User: The target is a DUF721 domain-containing protein from Actinomycetota.

Target sequence: MKKQKGPERINIEENSLGINFKKSEQIKNYFNKSSYPWKNDIVTGPLVNNVFIIYVNSKRLQDVIELESLKIINNIEKKLGFSVNSILVQLQNNQQK

Starting antibody Fv, numbered sequentially along each chain: VH: QVQLLESGAELARPGASVKLSCKASGYTFTDYTMQWVRQRPGQGLEWIGAIYPGDGSTRYSQKFKGKATLTADTSSSTASMQLSSLASEDSAVYYCARYEPFELYWGQGTSVTVSS VL: DIQMTQSPSSLSASLGGKVTITCKANQDIEKYVAWYQHKPGKGPRLLIYYAQKLESGISSRFSGSGSGRDYSFSISNLEPEDAATYYCLQSLSDYKTFGGGTKLEIK

Predicted starting complex, target first:
């Protein structure tokens, strides 16, 4: 079950600046098929110069993904067969305090 | 500021039904799952179920299937729980709580008393 | 169904002391556990999430640890306001499960 609407998508310009669109879609599909309980609470961004961007609306989720990023990267590389140097988690402010 | 305002206390007879409401404000109602939890006197917290107002999907604890029915009215930003076939063991404080990863934002609670 | 067995069900401790509460899941819950404080007349208050992460604004006297099926929660340097009931909550599943609770008295 979807538990919340994810953050708004950031439009990505068609003239890629280091974006690997095919690998970006492969990682998106990896998360969609994953068992992470937060998989529906994120929006996957592009893979830019081997840095994969994830957008979140929750500081707690940002902290958890950052804490587990090396494990997540290892899982991605094992499943998909290409390298990911790091995960950049960007917090979008969707909460009014 | 996120606010969840639950309906007032209920007094019911065994076998009756009650409908509890939870009016949300301070956020986009359809963007977050609303969950329901109860606490019977002297007992711990029990998770009842959840509804995602964005698509109307629900989940129920096995214990509360057939007892609780969750609905959401997006035009009034109100989640509701109907409790049917009330018995004395249904006397409790009922909470609505908005989901966020790793946390629930809680309402103040609604007391339901079932007495003959 | 994921079940959470919390112990002890109650305990008493002295001001300035330390207590530890445990929760055991019936399956690996991968650190998706939170710890809540609940006082009568109020909604529960999040203290610890993801087994070990301290919530913003919460005293570092509260801590959590664990992995797999076994999780612990501790309060050090006990203060009078720590008297409350504490719950673990598993968040691995869409079907949430609370532990049975631990009522803490401060003497």
């Amino acid at each position: 079950m979807k538990k919340q609407k994810g953050p708004e998508r950031i439009n990505i310009e068609e003239n890629s600046l280091g974006i690997n669109f095919k690998k970006s879609e492969q990682i998106k599909n990896y998360f969609n098929k994953s068992s992470y309980p937060w998989k529906n609470d994120i929006v996957t961004g592009p893979l830019v110069n081997n840095v994969f961007i994830i957008y979140v609306n929750s500081k707690r989720l940002q902290d958890v993904i950052e804490l587990e990023s090396l494990k997540i990267i290892n899982n991605i590389e094992k499943k998909l067969g290409f390298s990911v140097n790091s995960i950049l988690v960007q917090l979008q402010n969707n909460q009014q305090k | 500021q996120v606010q969840l305002l639950e309906s007032g206390a209920e007094l019911a007879r065994p076998g009756a039904s009650v409908k509890l409401s939870c009016k949300a404000s301070g956020y986009t109602f359809t963007d977050y799952t609303m969950q329901w939890v109860r606490q019977r006197p002297g007992q711990g917290l029990e998770w009842i179920g959840a509804i995602y107002p964005g698509d109307g999907s629900t989940r129920y604890s096995q214990k509360f299937k057939g007892k609780a029915t969750l609905t959401a009215d997006t035009s009034s930003s109100t989640a509701s729980m109907q409790l049917s076939s009330l018995a004395s063991e249904d006397s409790a404080v009922y909470y609505c709580a908005r989901y966020e990863p790793f946390e629930l934002y809680w309402g103040q609670g609604t007391s339901v008393t079932v007495s003959s | 169904d994921i079940q959470m067995t919390q112990s002890p069900s109650s305990l008493s401790a002295s001001l300035g002391g330390k207590v530890t509460i445990t929760c055991k899941a019936n399956q690996d819950i991968e650190k998706y556990v939170a710890w809540y404080q609940h006082k009568p007349g109020k909604g529960p208050r999040l203290l610890i999430y993801y087994a070990q992460k301290l919530e913003s604004g919460i005293s570092s006297r509260f801590s959590g640890s664990g992995s797999g099926r076994d999780y612990s929660f501790s309060i050090s340097n006990l203060e009078p306001e720590d008297a409350a009931t504490y719950y673990c909550l598993q968040s691995l599943s869409d079907y949430k499960t609370f532990g049975g609770g631990t009522k803490l008295e401060i003497k």

Expert: Every structure and outcome here is a computed prediction of the interface, with no laboratory measurement behind it.

User: What does heavy-chain Y105→M do?

Expert: The mutant ranks about level with the parent, the best design so far, which stays. This CDR-H3 tyrosine only grazes target R60, so little is lost when methionine makes no lasting contact. A backbone hydrogen bond appears between heavy-chain P101 and target S58, without evident benefit.

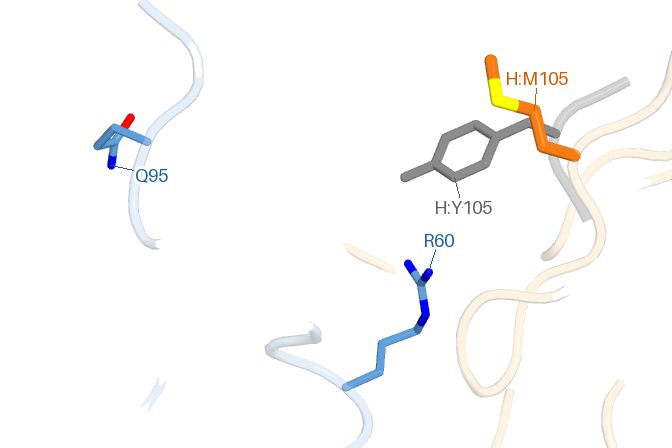
Heavy-chain Y105→M near target R60 and Q95, with the old side chain gray, the new one orange and target residues blue. Only one of the repeated predictions is pictured each time, with dashes for its possible hydrogen bonds; the discussion ignores those that don't recur across predictions.

User: And light-chain K96→Q?

Expert: It ranks lower and is dropped. The substitution removes a positive charge from CDR-L3, but neither residue holds a contact with the target, so the contacts leave this unexplained.

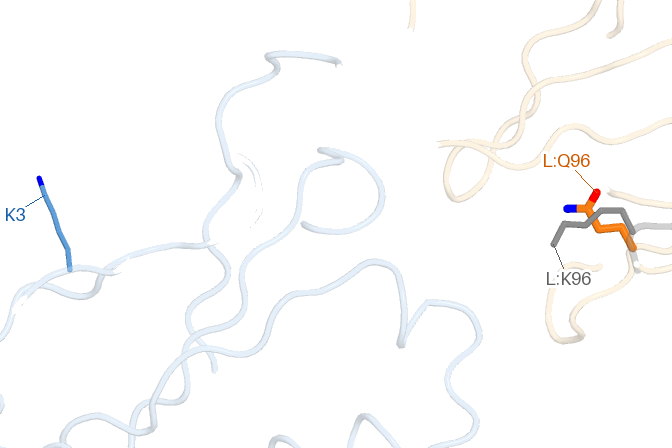
Light-chain K96→Q, shown with target K3.

User: What about light-chain Y32→Q/Y50→N?

Expert: The modelled interaction gets much weaker, and no reliable pose emerges. In the parent, light-chain Y32 in CDR-L1 lies against target P37 and W38 and hydrogen-bonds to W38. Light-chain Y50 in CDR-L2 covers target V64, L67 and E68 and hydrogen-bonds to E68. Amides can hydrogen-bond but probably cannot replace those broad aromatic faces, though this mutant cannot apportion the loss.

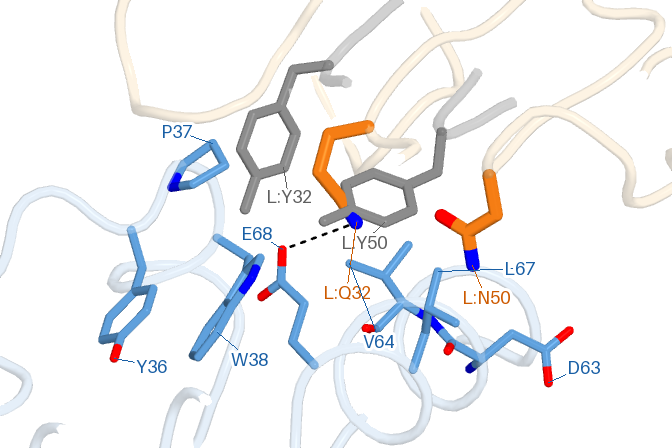
Light-chain Y32→Q/Y50→N with target P37, W38, V64, L67 and E68.

User: How does heavy-chain Y32→N fare?

Expert: The predicted effect is neutral, so the parent stays. This CDR-H1 tyrosine has no stable contact, and asparagine just brushes target D41. In a shifted pose, heavy-chain P101 hydrogen-bonds to target S58 and light-chain K53 meets target L67, while heavy-chain F102 leaves target L61.

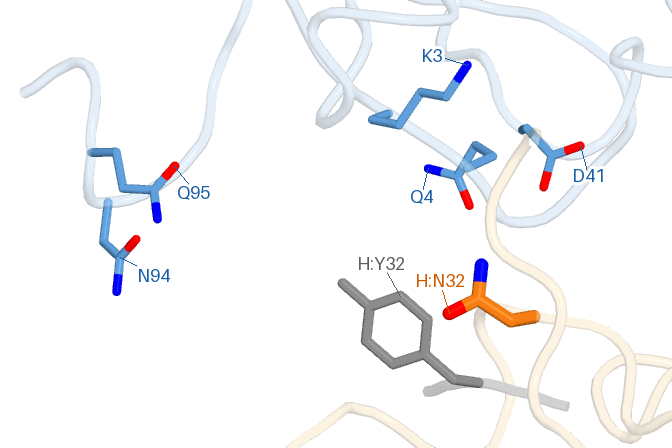
Heavy-chain Y32→N with target K3, Q4, D41, N94 and Q95.

User: And heavy-chain Y99→D/Y105→T?

Expert: It scores about even with the parent and is not kept. In CDR-H3, heavy-chain Y99 gives up its hydrogen bond to target D41, and the aspartate rests against target K3. Threonine loses the faint touch on target R60. The bond to D41 seems dispensable, unless the new contact compensates.

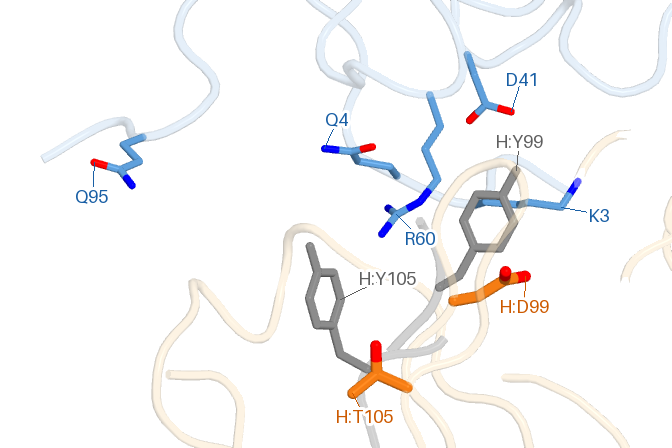
Heavy-chain Y99→D/Y105→T with target K3, D41 and R60.

User: What happens with light-chain Y32→K?

Expert: This mutant is predicted to bind far worse, and its placement is uncertain. The tyrosine ring fits against target P37 and W38, a proline and an indole that suit an aromatic partner. A flexible, charged lysine presumably cannot reproduce that fit or the hydrogen bond to W38.

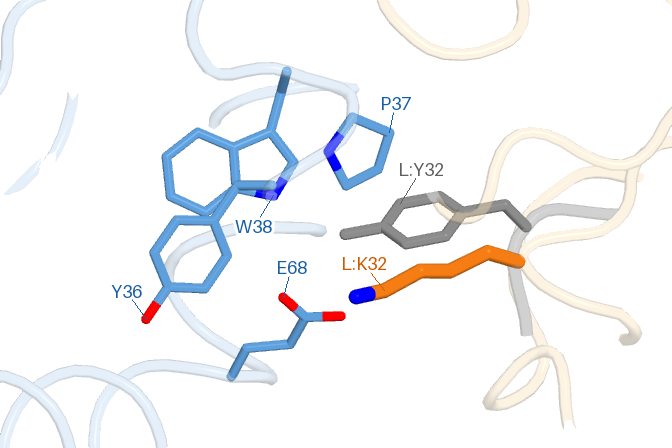
Light-chain Y32→K with target Y36, P37, W38 and E68.

User: What about light-chain S91→V/L92→R?

Expert: It ranks higher and becomes the parent. In CDR-L3, valine skims target P37 just as serine does, while arginine trades leucine's packing on P37 for a hydrogen bond to the backbone of target S35. The pose moves, and the heavy-chain E100 backbone gains a hydrogen bond to target R60. Heavy-chain F102 loses target L61, and light-chain Y49 loses target V64. Arginine's long reach to the backbone may help, but neither substitution can be credited alone.

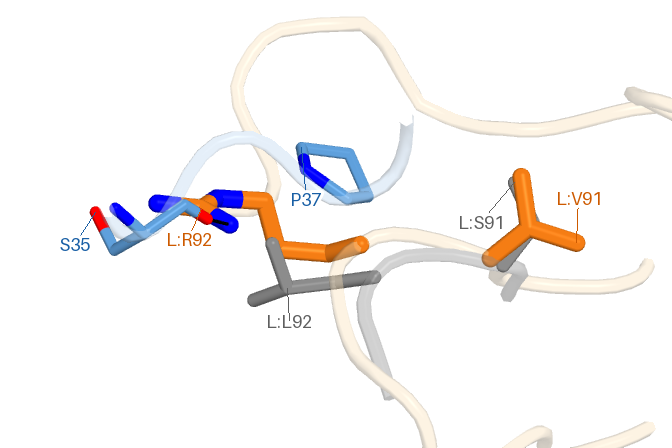
Light-chain S91→V/L92→R with target S35 and P37.

User: And light-chain Y50→N/R92→Y?

Expert: The predicted effect is strongly negative. Asparagine keeps contact with target V64 but loses L67 and E68, including the hydrogen bond. The new tyrosine only grazes target P37, and the bond to target S35 goes. So does the heavy-chain E100 backbone bond to target R60, and a new salt bridge from light-chain E30 to target K71 does not compensate. Either substitution, or both, could be responsible.

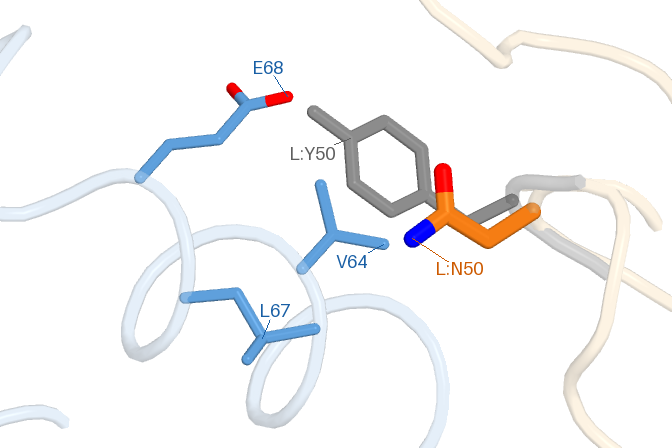
Light-chain Y50→N with target V64, L67 and E68.

User: How does light-chain Y32→I compare?

Expert: It scores far below the parent, with no dependable pose. The parent's tyrosine now touches target V64 as well as P37 and W38. Isoleucine is hydrophobic but has neither a flat ring nor a hydroxyl, suggesting that hydrophobicity alone is insufficient here.

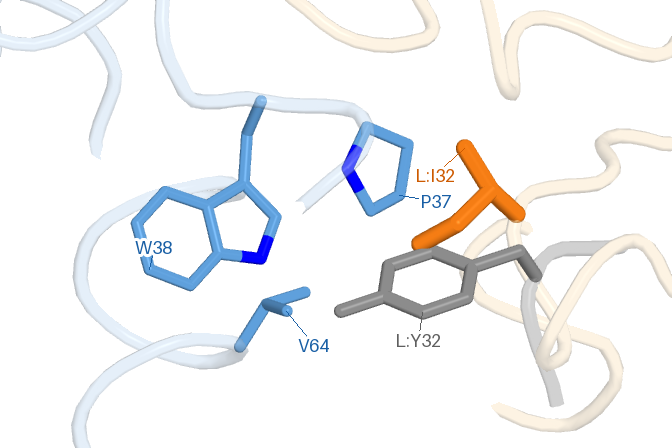
Light-chain Y32→I with target P37, W38 and V64.

User: And light-chain Y32→D?

Expert: The mutant ranks much lower. The short, charged aspartate hardly reaches target P37 and loses W38 and V64. Light-chain R92 also lets go of target S35, although heavy-chain Y32 gains a hydrogen bond to target N57. Every replacement of this light-chain tyrosine points to a need for its ring, its hydroxyl or both.

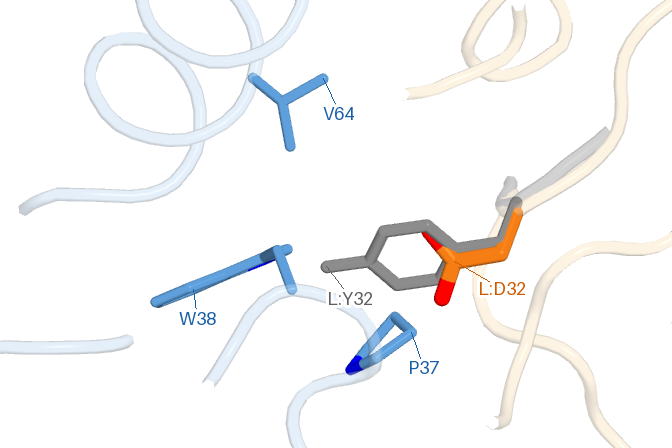
Light-chain Y32→D with target P37, W38 and V64.

User: What does light-chain K53→L do?

Expert: The modelled interaction gets stronger, and this mutant is the new parent. The CDR-L2 lysine lies against target D63 and L67, whereas leucine touches only L67. The pose adjusts, and light-chain Y49 regains target V64. Leucine probably suits this nonpolar helix surface better than lysine, which forms no salt bridge despite the nearby aspartate.

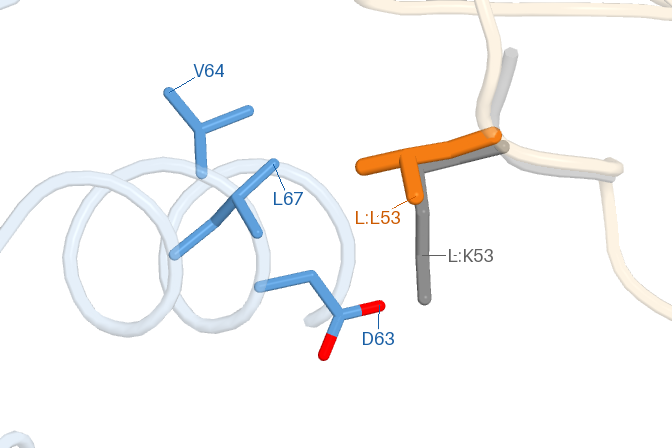
Light-chain K53→L with target D63, V64 and L67.

User: What about light-chain Y49→R?

Expert: It is predicted to bind much worse. This framework tyrosine rests on target R60 and V64 and hydrogen-bonds to D63. Arginine still touches R60 and forms a salt bridge with D63, but loses V64. Light-chain E55 adds packing on R60, yet R60 loses its backbone hydrogen bonds from heavy-chain E100 and P101 and its contact with heavy-chain F102. The tyrosine may hold R60 in position for CDR-H3.

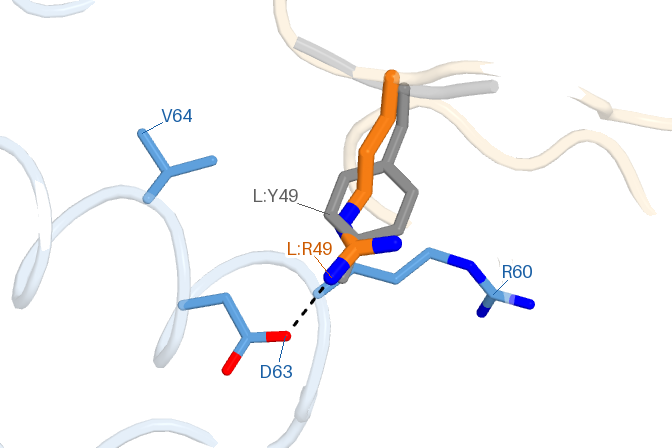
Light-chain Y49→R with target R60, D63 and V64.

User: And light-chain Y49→Q?

Expert: That ranks far lower too. Glutamine touches target R60 and hydrogen-bonds to its backbone, but abandons D63 and V64. The pose shifts, light-chain E55 packs against R60, and the heavy-chain E100 and P101 backbone bonds again disappear. Since glutamine is neutral, charge alone is unlikely to explain this position's sensitivity.

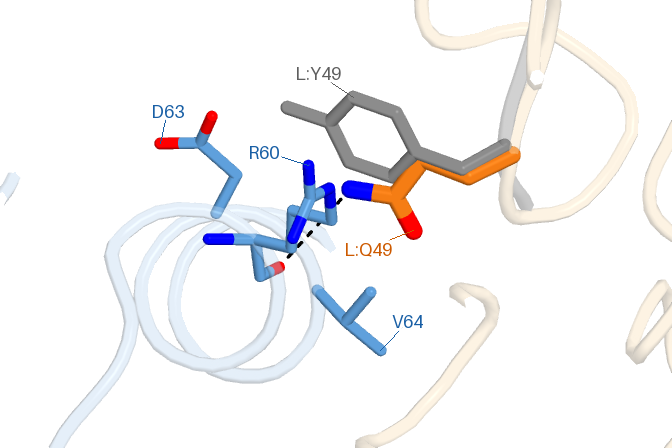
Light-chain Y49→Q with target R60, D63 and V64.

User: How does heavy-chain Y105→I fare?

Expert: The ranking is essentially unchanged, and the parent stays. Isoleucine loses the marginal contact with target R60, and a shift brings heavy-chain E100 against target S58. As with methionine and threonine, this peripheral position seems tolerant.

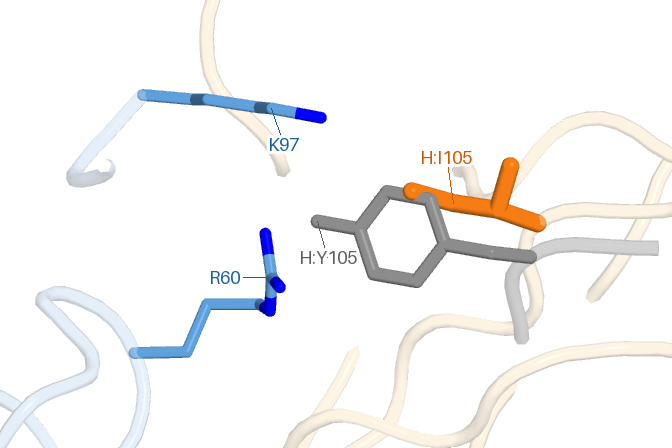
Heavy-chain Y105→I with target R60 and K97.

User: What happens with heavy-chain F102→W?

Expert: The predicted effect is negative. Both rings lie against target R60 and V64, but with tryptophan the heavy-chain E100 backbone bond to R60 breaks and heavy-chain P101 leaves target L61. The larger ring may nudge its CDR-H3 neighbors out of place.

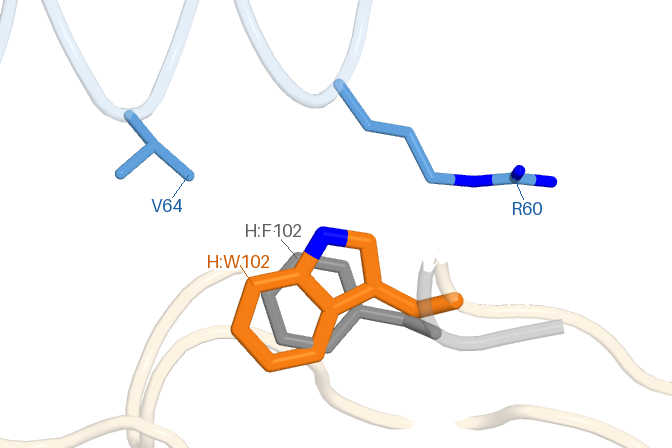
Heavy-chain F102→W with target R60 and V64, the parent laid onto the mutant's pose.

User: And heavy-chain Y32→H with light-chain Y49→G?

Expert: The pair scores far below the parent. Histidine adds only a glancing contact with target Q96, while glycine gives up target R60, D63 and V64. Heavy-chain E100 loses its backbone bond to R60, F102 its packing on R60, and P101 its contact with target L61. Earlier mutants make glycine the likelier cause, though it is not tested alone.

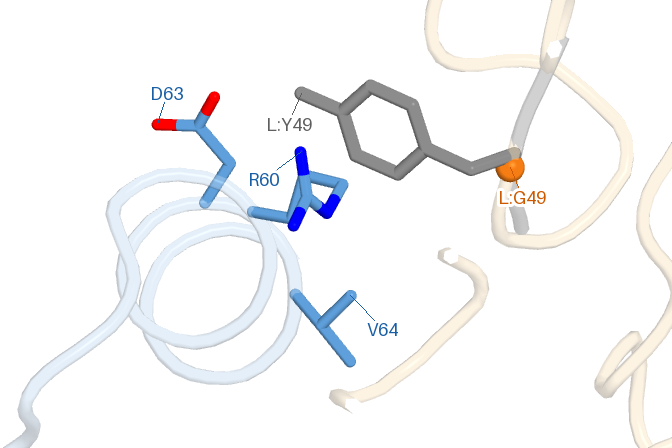
Light-chain Y49→G with target R60, D63 and V64.

User: What about light-chain E55→I?

Expert: The modelled interaction gets far weaker, and no trustworthy pose is found. This CDR-L2 glutamate forms a salt bridge with target R60. Isoleucine cannot pair with that positive charge, which probably undermines the contacts gathered around it.

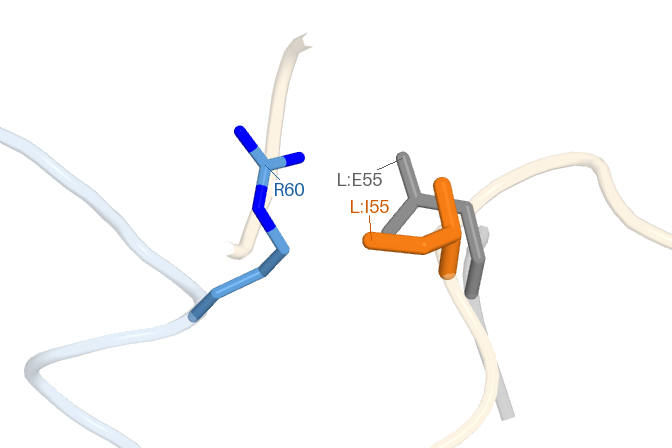
Light-chain E55→I with target R60, the mutant laid onto the parent's pose.

User: And light-chain Y49→I?

Expert: It is predicted to bind far worse. Isoleucine touches target R60 but loses D63 and V64, and the heavy-chain E100 and P101 backbone bonds to R60 vanish. New packing of heavy-chain E100 on target S58, heavy-chain F102 on target L61 and light-chain L53 on target V64 does not make up for it. Tyrosine's combination of ring and hydroxyl seems to be what fits.

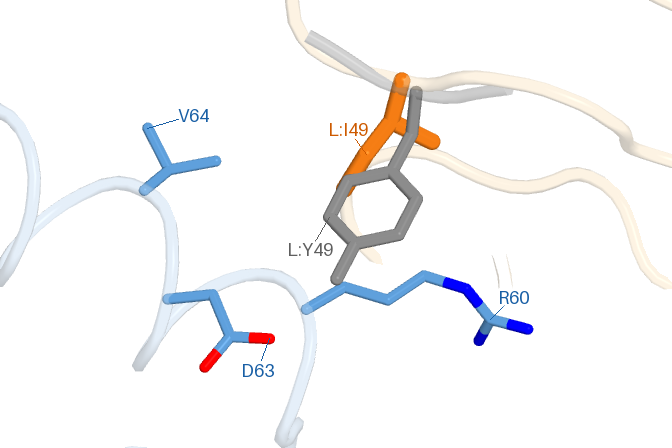
Light-chain Y49→I with target R60, D63 and V64.

User: Which design is best overall?

Expert: The one carrying light-chain S91→V/L92→R/K53→L, with the heavy chain unchanged. It ranks far higher than the start, and its interface is predicted with confidence.

Final sequence: VH: QVQLLESGAELARPGASVKLSCKASGYTFTDYTMQWVRQRPGQGLEWIGAIYPGDGSTRYSQKFKGKATLTADTSSSTASMQLSSLASEDSAVYYCARYEPFELYWGQGTSVTVSS VL: DIQMTQSPSSLSASLGGKVTITCKANQDIEKYVAWYQHKPGKGPRLLIYYAQLLESGISSRFSGSGSGRDYSFSISNLEPEDAATYYCLQVRSDYKTFGGGTKLEIK

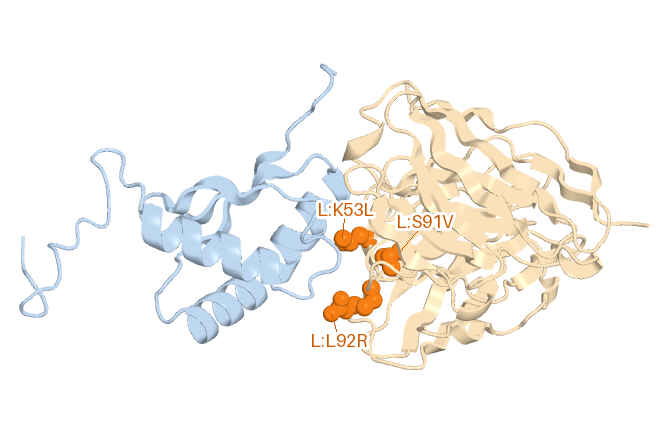
The whole final complex, with the target pale blue, the binder pale orange and side chains that differ from the start as orange spheres.

User: What does this target want from a binder?

Expert: The predictions favor surrounding target R60 with an acidic partner at light-chain E55, packing from light-chain L46 and Y49 and heavy-chain F102 and E103, and backbone hydrogen bonds from heavy-chain E100 and P101. Along the same helix, they favor light-chain Y49 for target D63 and V64, and a nonpolar light-chain L53 for target L67. Light-chain Y50 spans target V64, L67 and E68, though it is only replaced in combination. The target loop at P37 and W38 prefers tyrosine at light-chain 32, and light-chain V91 and R92 are favored as a pair, with the arginine reaching the backbone of target S35.

The predictions argue against non-aromatic replacements for light-chain Y32 or Y49, removing the acid at light-chain 55, enlarging heavy-chain F102 and, for unclear reasons, light-chain K96→Q. Heavy-chain 32, 99 and 105 appear more forgiving. A new salt bridge or hydrogen bond is not expected to pay off if it disturbs the arrangement around target R60.